Q: The target is a Mor transcription activator domain-containing protein from Lewinellaceae: MSDYRKHLVDQFENFLAEEYQQYCSRHETPESLQGIITYIVDRNLIPEMNIKKYTILKEFGPVYEGNNHHKTSAVEVLADRYNLSKRTIWGIIKYYSAQADK

The starting design is a minibinder of 81 residues: GDDDDDDDDDDDDEEIIEAIAALMEEEFEELIKNDDDDEGIVEVLPKVIRFLEKRKPSPKVFRAFFRFFLRFLAEYYMSRG

The predicted pose of the binder on its target:
């Protein structure tokens, strides 16, 4: 890793970590795992699509069961919930099925 | 502050912090190998949650986790450029 890249990483870490501590102090809330996760999401530190993919994959089972085990109905629910096309939902679910053999 | 009670949270916290650092280093290596999808970035969070749910971490642990995660993100994105 180059010296420039290491310096950039160190500065990024220090500034954001310090900002979160100041945010918690200003709002008189303790630092917590949930607060960190919320802060990460609010600052868009993780691409929204990655969050949607993960969440869709975790929700598919329960939604599928809640819709009489009809995959098409579950896909429709998830597409509407996350404002994505049914094709995109199917693509995400098919990817998960391929990884289930690990 | 003055902390002369029987609280040893610094010792327990340090062990937890080392475990989180090791977990995140392992996840980073897997993420770099599997350059198909950025889902691995998100998967660190529930793994940390699962690790912590059986322990009593203090805010110091959460602060350390956040610093590791920020470094993780920065190194990942910079390695892709």

Where do they meet?

A: Binder helix 3 lies along a hydrophobic target surface that includes Val9, Phe12, Tyr20, Ile36 and Ile40, bordered by the acidic Asp10, Glu13 and Glu31. Helix 2 reaches the target's Leu33, Ile46, Lys53 and Tyr54. All structures and outcomes here are computed predictions, not experimental measurements.

Q: What does Glu39→Val do in binder helix 2?

A: It is expected to help. Glutamate touches target Lys53, while valine also reaches Tyr54 and Leu57, suggesting that this patch suits a nonpolar side chain. This variant becomes the working design, against which new mutations are compared.

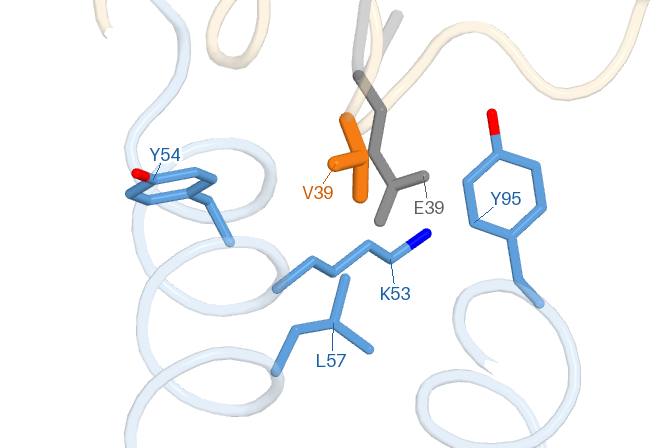
Glu39→Val near target Lys53, Tyr54 and Leu57, with the old side chain gray, the new one orange and target residues blue. Each close-up shows one of several predicted models, with close polar atoms joined by dashes; only those that persist from model to model count as bonds in the text.

Q: And Phe66→Leu, in helix 3?

A: Predicted binding is weaker. Phenylalanine sits among target Ala17, Tyr20, Ile36, Tyr39 and Ile40. Leucine loses Tyr39 and probably underfills the pocket, so Phe66 stays.

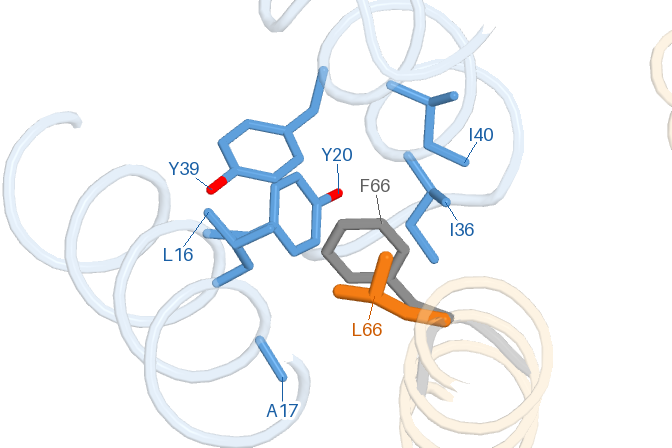
Phe66→Leu among target Tyr20, Ile36, Tyr39 and Ile40.

Q: What about Asp36→Phe, Ile49→Tyr, Arg71→Lys and Ala74→Leu together?

A: They are predicted to be highly deleterious and are dropped. The binder cannot be placed reliably, so its new contacts are unknown. Tyrosine might crowd target Leu33 and Ile37, or leucine Val9 and Phe12, but no mutation can be singled out.

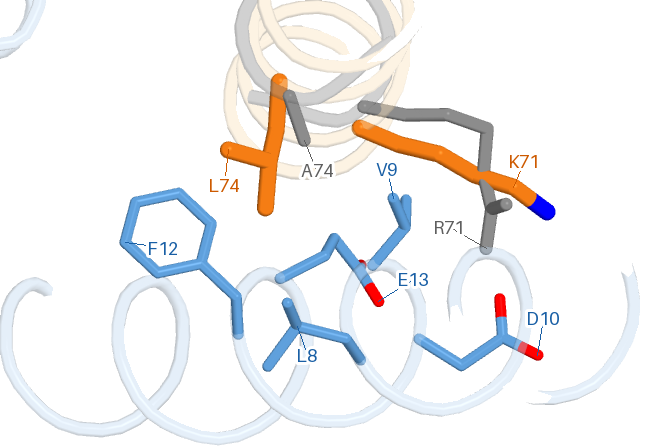
Arg71→Lys and Ala74→Leu near target Val9, Asp10, Phe12 and Glu13.

Q: How does Phe66→Asp fare?

A: It is expected to hurt badly, and no trustworthy model of the complex emerges. Burying a charge in the ring's hydrophobic pocket would likely be costly.

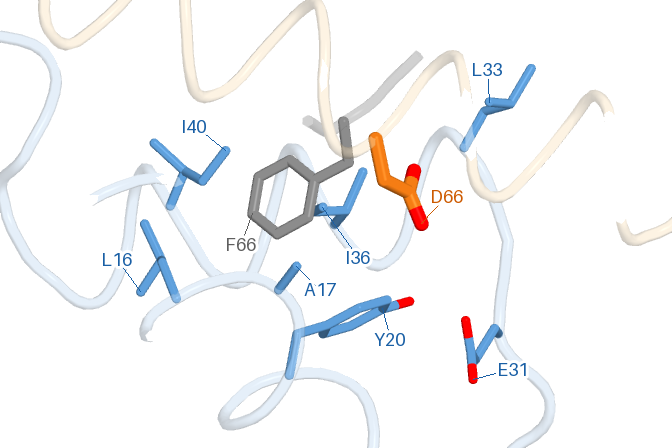
Phe66→Asp with target Ala17, Tyr20, Ile36 and Ile40.

Q: What comes of pairing Pro46→Ala with Phe62→Leu?

A: Predicted binding is stronger, and both join the working design. Alanine keeps proline's contact with target Tyr54 and may steady helix 2. Leucine, in helix 3, adds target Ile36 to Ser32 and Leu33, and binder Glu43 gains a salt bridge to target Lys58. Either mutation could be responsible.

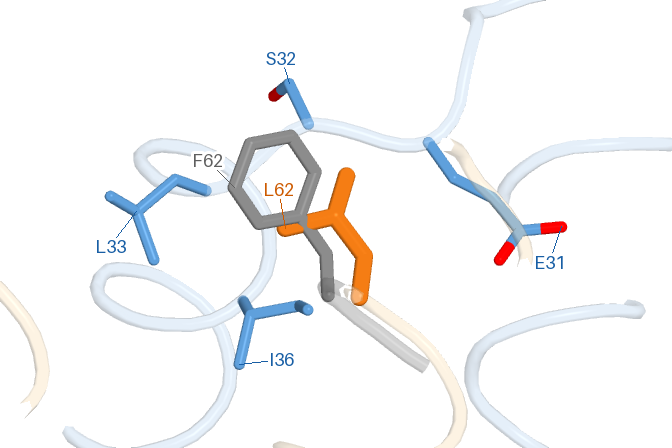
Phe62→Leu beside target Ser32, Leu33 and Ile36.

Q: And Glu43→Tyr, in helix 2?

A: It is predicted to be neutral, so Glu43 stays. Tyrosine still meets target Tyr54 and trades the Lys58 salt bridge for contact with Leu57, while binder Val42 loses target Ile51. The gains and losses may cancel.

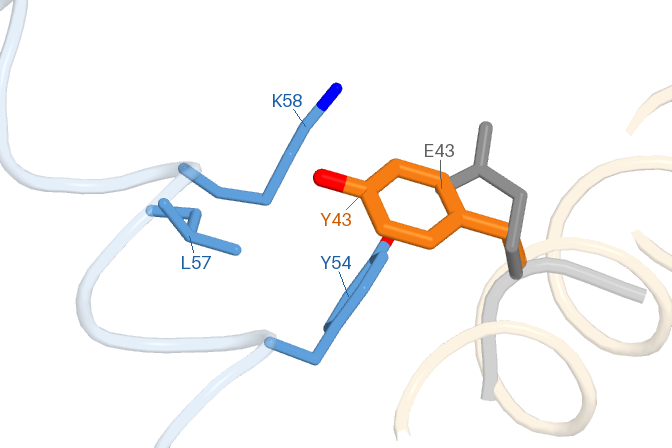
Glu43→Tyr with target Tyr54, Leu57 and Lys58.

Q: What does Ala74→Gln do in helix 3?

A: The predicted effect is negative. Alanine fits against target Val9 and Phe12, whereas glutamine keeps only Val9. Binder Leu70 also loses target Phe12, and binder Arg67 its salt bridge to target Glu13, as though the longer side chain pushes the helix away.

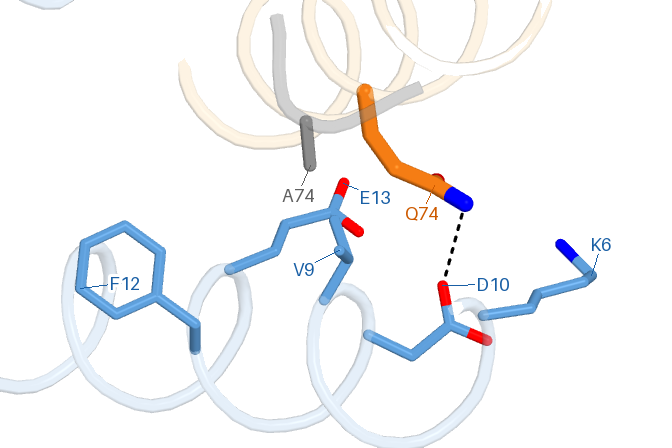
Ala74→Gln near target Val9, Phe12 and Glu13.

Q: How about Arg67→Trp, on the same helix?

A: Predicted binding is much weaker. Tryptophan lies against target Glu13, Asn14 and Ala17, but lacks arginine's salt bridge to Glu13 and hydrogen bond to Asn14. Bulk seems a poor substitute for charge at this polar edge.

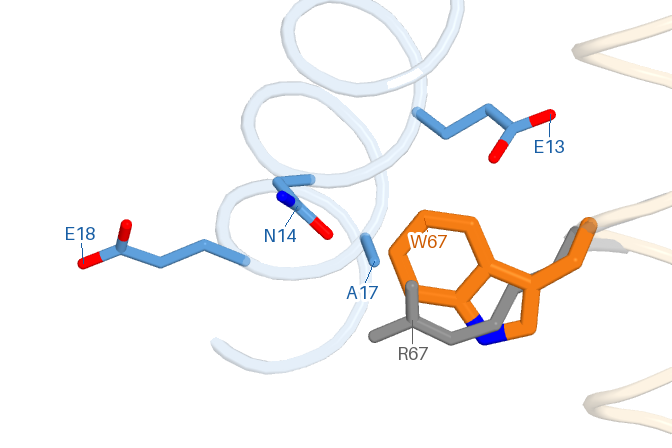
Arg67→Trp beside target Glu13, Asn14 and Ala17.

Q: And Ile49→Leu, in helix 2?

A: It is predicted to be harmless, with no gain, and is not kept. Both isomers touch target Leu33 and Ile37, which appear indifferent to where the side chain branches.

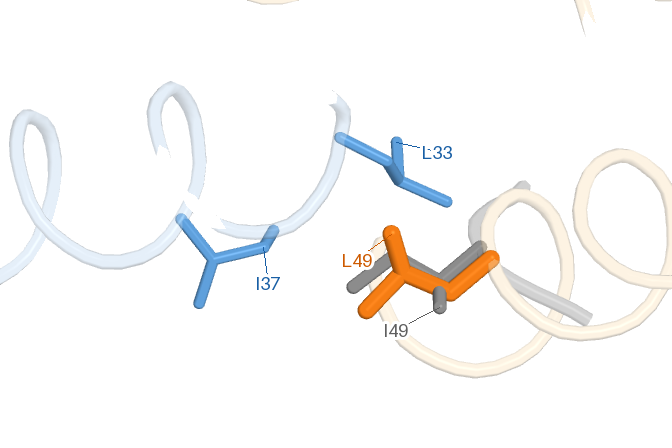
Ile49→Leu against target Leu33 and Ile37.

Q: What if Phe66→Leu comes with Ala74→Val?

A: The pair is predicted to be very harmful. Leu66 misses target Tyr39 and Ile40. Val74 retains target Val9 and Phe12, but binder Leu70 loses target Ala17, and binder Glu75 target Val9. Valine may add crowding to an underfilled pocket, though the lone Phe66→Leu variant belongs to an earlier working design, so the comparison is imperfect.

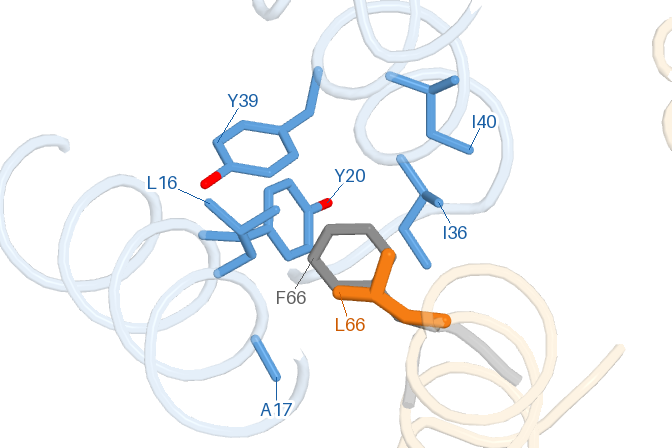
Phe66→Leu with target Ala17, Tyr20, Tyr39 and Ile40.

Q: What about Val42→Ala, Glu43→Asp, Phe66→Met and Ala74→Gly?

A: This variant is expected to hurt. On the target, alanine gives up Asn50 and Ile51, aspartate the Lys58 salt bridge, and methionine Ile40, while glycine only grazes Val9 and Phe12. Thinner packing across both helices is a plausible cause.

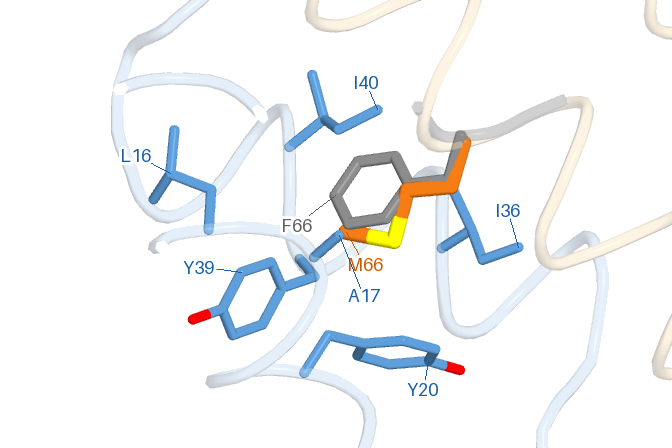
Phe66→Met among target Tyr20, Ile36, Tyr39 and Ile40.

Q: And Asp38→Gln, Glu43→Tyr, Leu52→Tyr and Leu62→Ser?

A: Their predicted effect is negative. Gln38 and Tyr43 forfeit salt bridges to target Lys53 and Lys58, although glutamine adds a hydrogen bond to target Asn50. Tyr52 still meets target Leu33, but small, polar Ser62 hardly reaches the patch that leucine covers. Any of these could contribute.

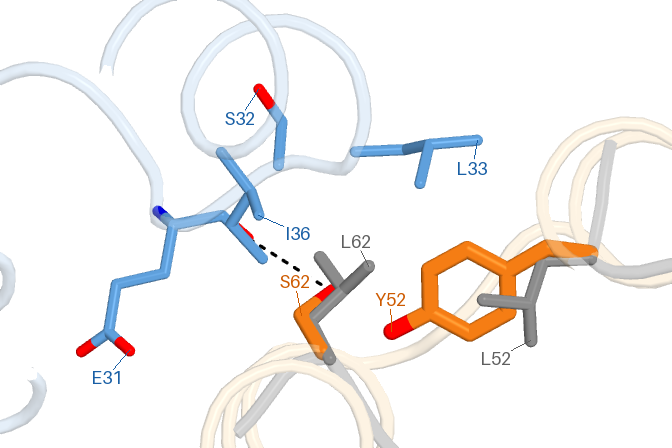
Leu62→Ser and Leu52→Tyr near target Ser32, Leu33 and Ile36.

Q: How do Pro59→Glu, Leu62→Val, Leu70→Met and Ala74→Ser fare in helix 3?

A: Together they are predicted to be deleterious. Val62 and Ser74 keep their predecessors' partners, and Glu59 remains peripheral. Met70 leaves target Phe12, Glu13 and Ala17 for Ile40 and Leu45, while binder Phe66 loses target Ile40. That repacking may matter, but it is not isolated.

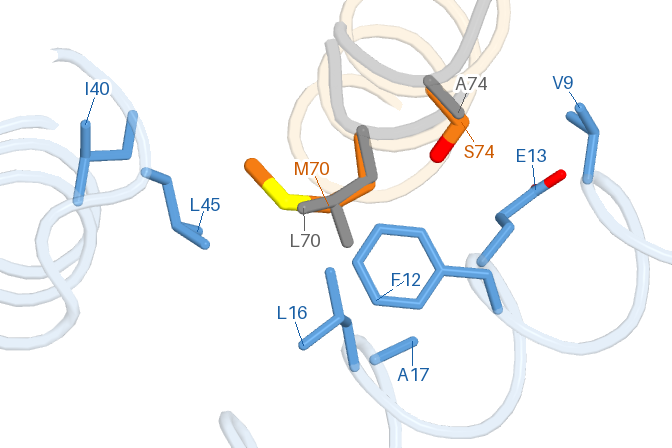
Leu70→Met and Ala74→Ser with target Val9, Phe12, Leu16, Ile40 and Leu45.

Q: What does Pro59→Thr do alone?

A: It is predicted to be beneficial and enters the working design. Proline, early in helix 3, only brushes target Glu31, whereas threonine rests against it. The closer fit may explain the gain, as might a change in backbone flexibility.

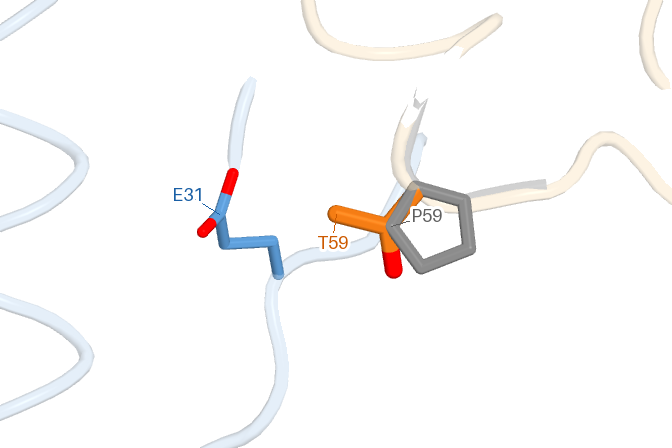
Pro59→Thr beside target Glu31.

Q: And Asp38→Gly, Ile49→Val, Met78→Leu and Gly81→Gln?

A: The set is predicted to be helpful and is carried forward. Binder Asp37 takes over Asp38's backbone hydrogen bond to target Asn50 and salt bridge to Lys53, perhaps because glycine frees the loop. Val49 and Leu78 keep the same partners, and Gln81 finds no lasting one. Binder Thr59 loses target Glu31, so that contact seems dispensable. The contacts do not reveal which mutation helps.

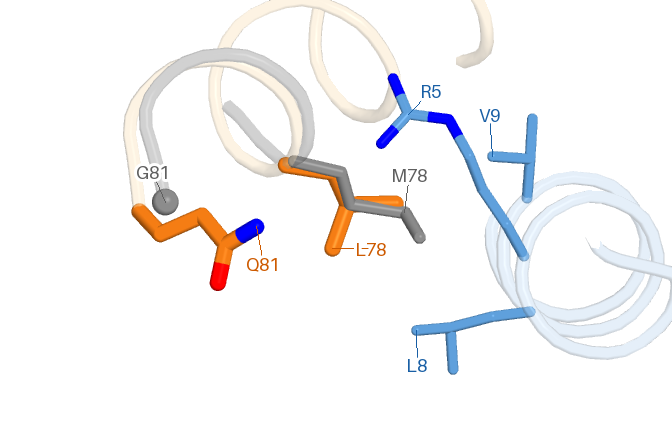
Met78→Leu and Gly81→Gln with target Arg5, Leu8 and Val9.

Q: What about Leu52→Asp, Arg63→Ile, Arg67→Ile and Tyr77→Arg?

A: The predicted effect is strongly negative, and the binder's position becomes uncertain. The old side chains supply packing against target Leu33, salt bridges to Glu31 and Glu13, and a hydrogen bond to the Leu45 backbone. Replacing them together probably removes too much support.

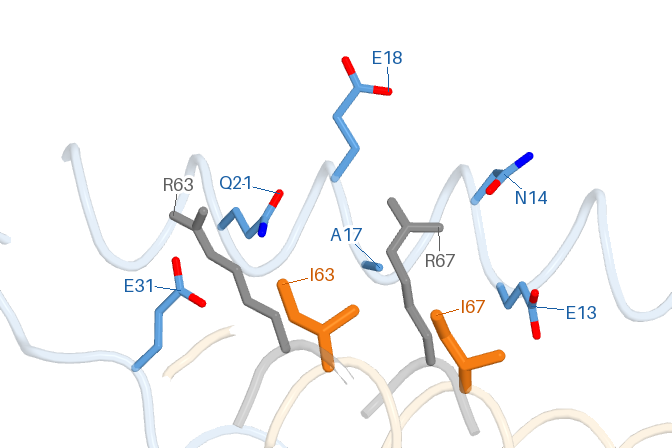
Arg67→Ile and Arg63→Ile near target Glu13, Asn14, Gln21 and Glu31.

Q: How does Val42→Leu with Phe65→Arg turn out?

A: Predicted binding is far weaker. Leu42 exchanges target Ile51 for Ile46. Arg65 makes no stable contact where phenylalanine covers target Leu33 and Ile36, and binder Phe66 loses target Tyr39. A charge likely suits that greasy patch poorly, though leucine may share the blame.

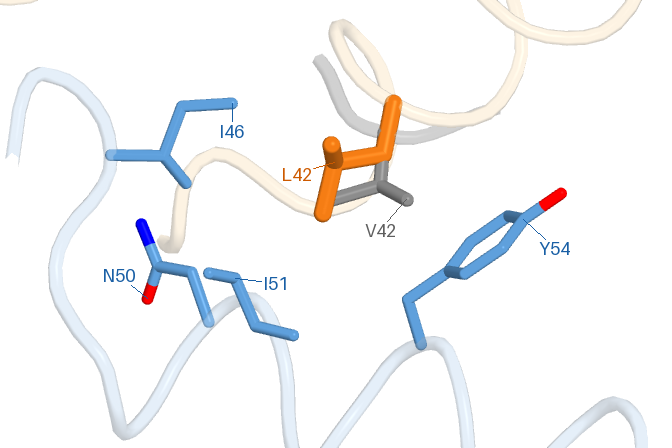
Val42→Leu among target Ile46, Asn50, Ile51 and Tyr54.

Q: And Glu43→Asp by itself?

A: This mutation is predicted to be neutral and is not adopted. In the current working design Glu43 simply leans on target Tyr54, and the shorter aspartate does the same.

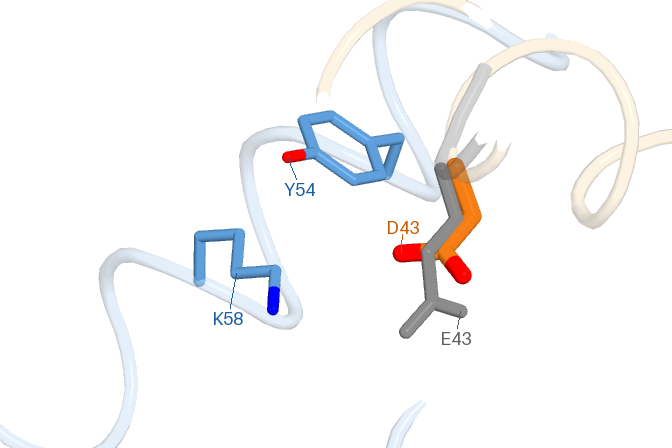
Glu43→Asp with target Tyr54 and Lys58.

Q: What do Phe69→Met and Arg71→Leu do in helix 3?

A: They are expected to hurt severely. Methionine holds target Ile40 but loses Ile46. Leucine touches target Glu13 but gives up Val9 and the salt bridges to Asp10 and Glu13. Lost packing and lost charge pairing could both contribute.

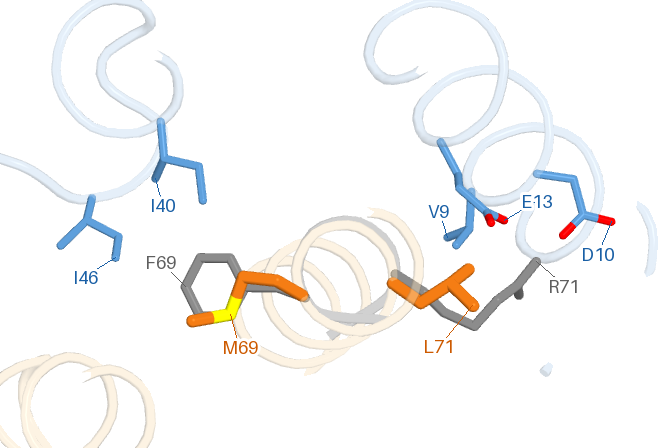
Arg71→Leu and Phe69→Met near target Asp10, Glu13, Ile40 and Ile46.

Q: Which design comes out best overall?

A: It carries Asp38→Gly, Glu39→Val, Pro46→Ala, Ile49→Val, Pro59→Thr, Phe62→Leu, Met78→Leu and Gly81→Gln. Its predicted binding is far stronger than the starting design's, and its interface is modelled with confidence.

Its sequence is: GDDDDDDDDDDDDEEIIEAIAALMEEEFEELIKNDDDGVGIVEVLAKVVRFLEKRKPSTKVLRAFFRFFLRFLAEYYLSRQ

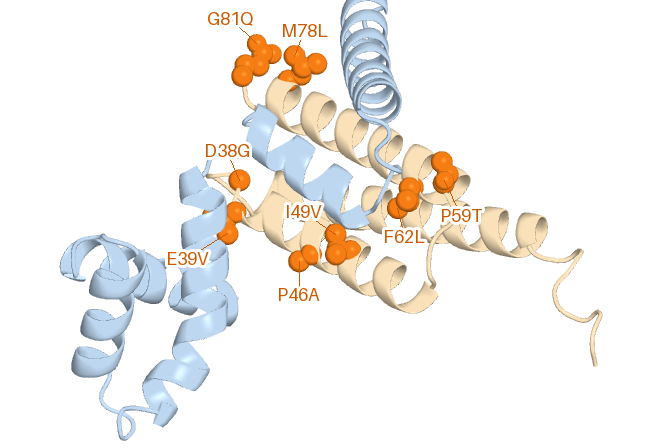
The whole final complex, with the target pale blue, the binder pale orange and side chains that differ from the start as orange spheres.

Q: What does this target want from a binder?

A: The predictions favor a hydrophobic face on helix 3, with aromatic Phe66 filling the pocket around target Tyr20, Tyr39 and Ile40, and small Ala74 against target Val9 and Phe12. Binder Leu62, Phe65, Phe69 and Leu70 complete that face, though their evidence comes from combined mutations. Along the acidic border, they favor positive charge at binder Arg67 and probably Arg63 and Arg71.

Elsewhere on the binder, they favor valine at 39 and threonine at 59, accept aliphatic residues at 49, and leave latitude at 43. They argue against shrinking Phe66, putting charge into the hydrophobic face, enlarging Ala74, or replacing the salt-bridging arginines with nonpolar side chains.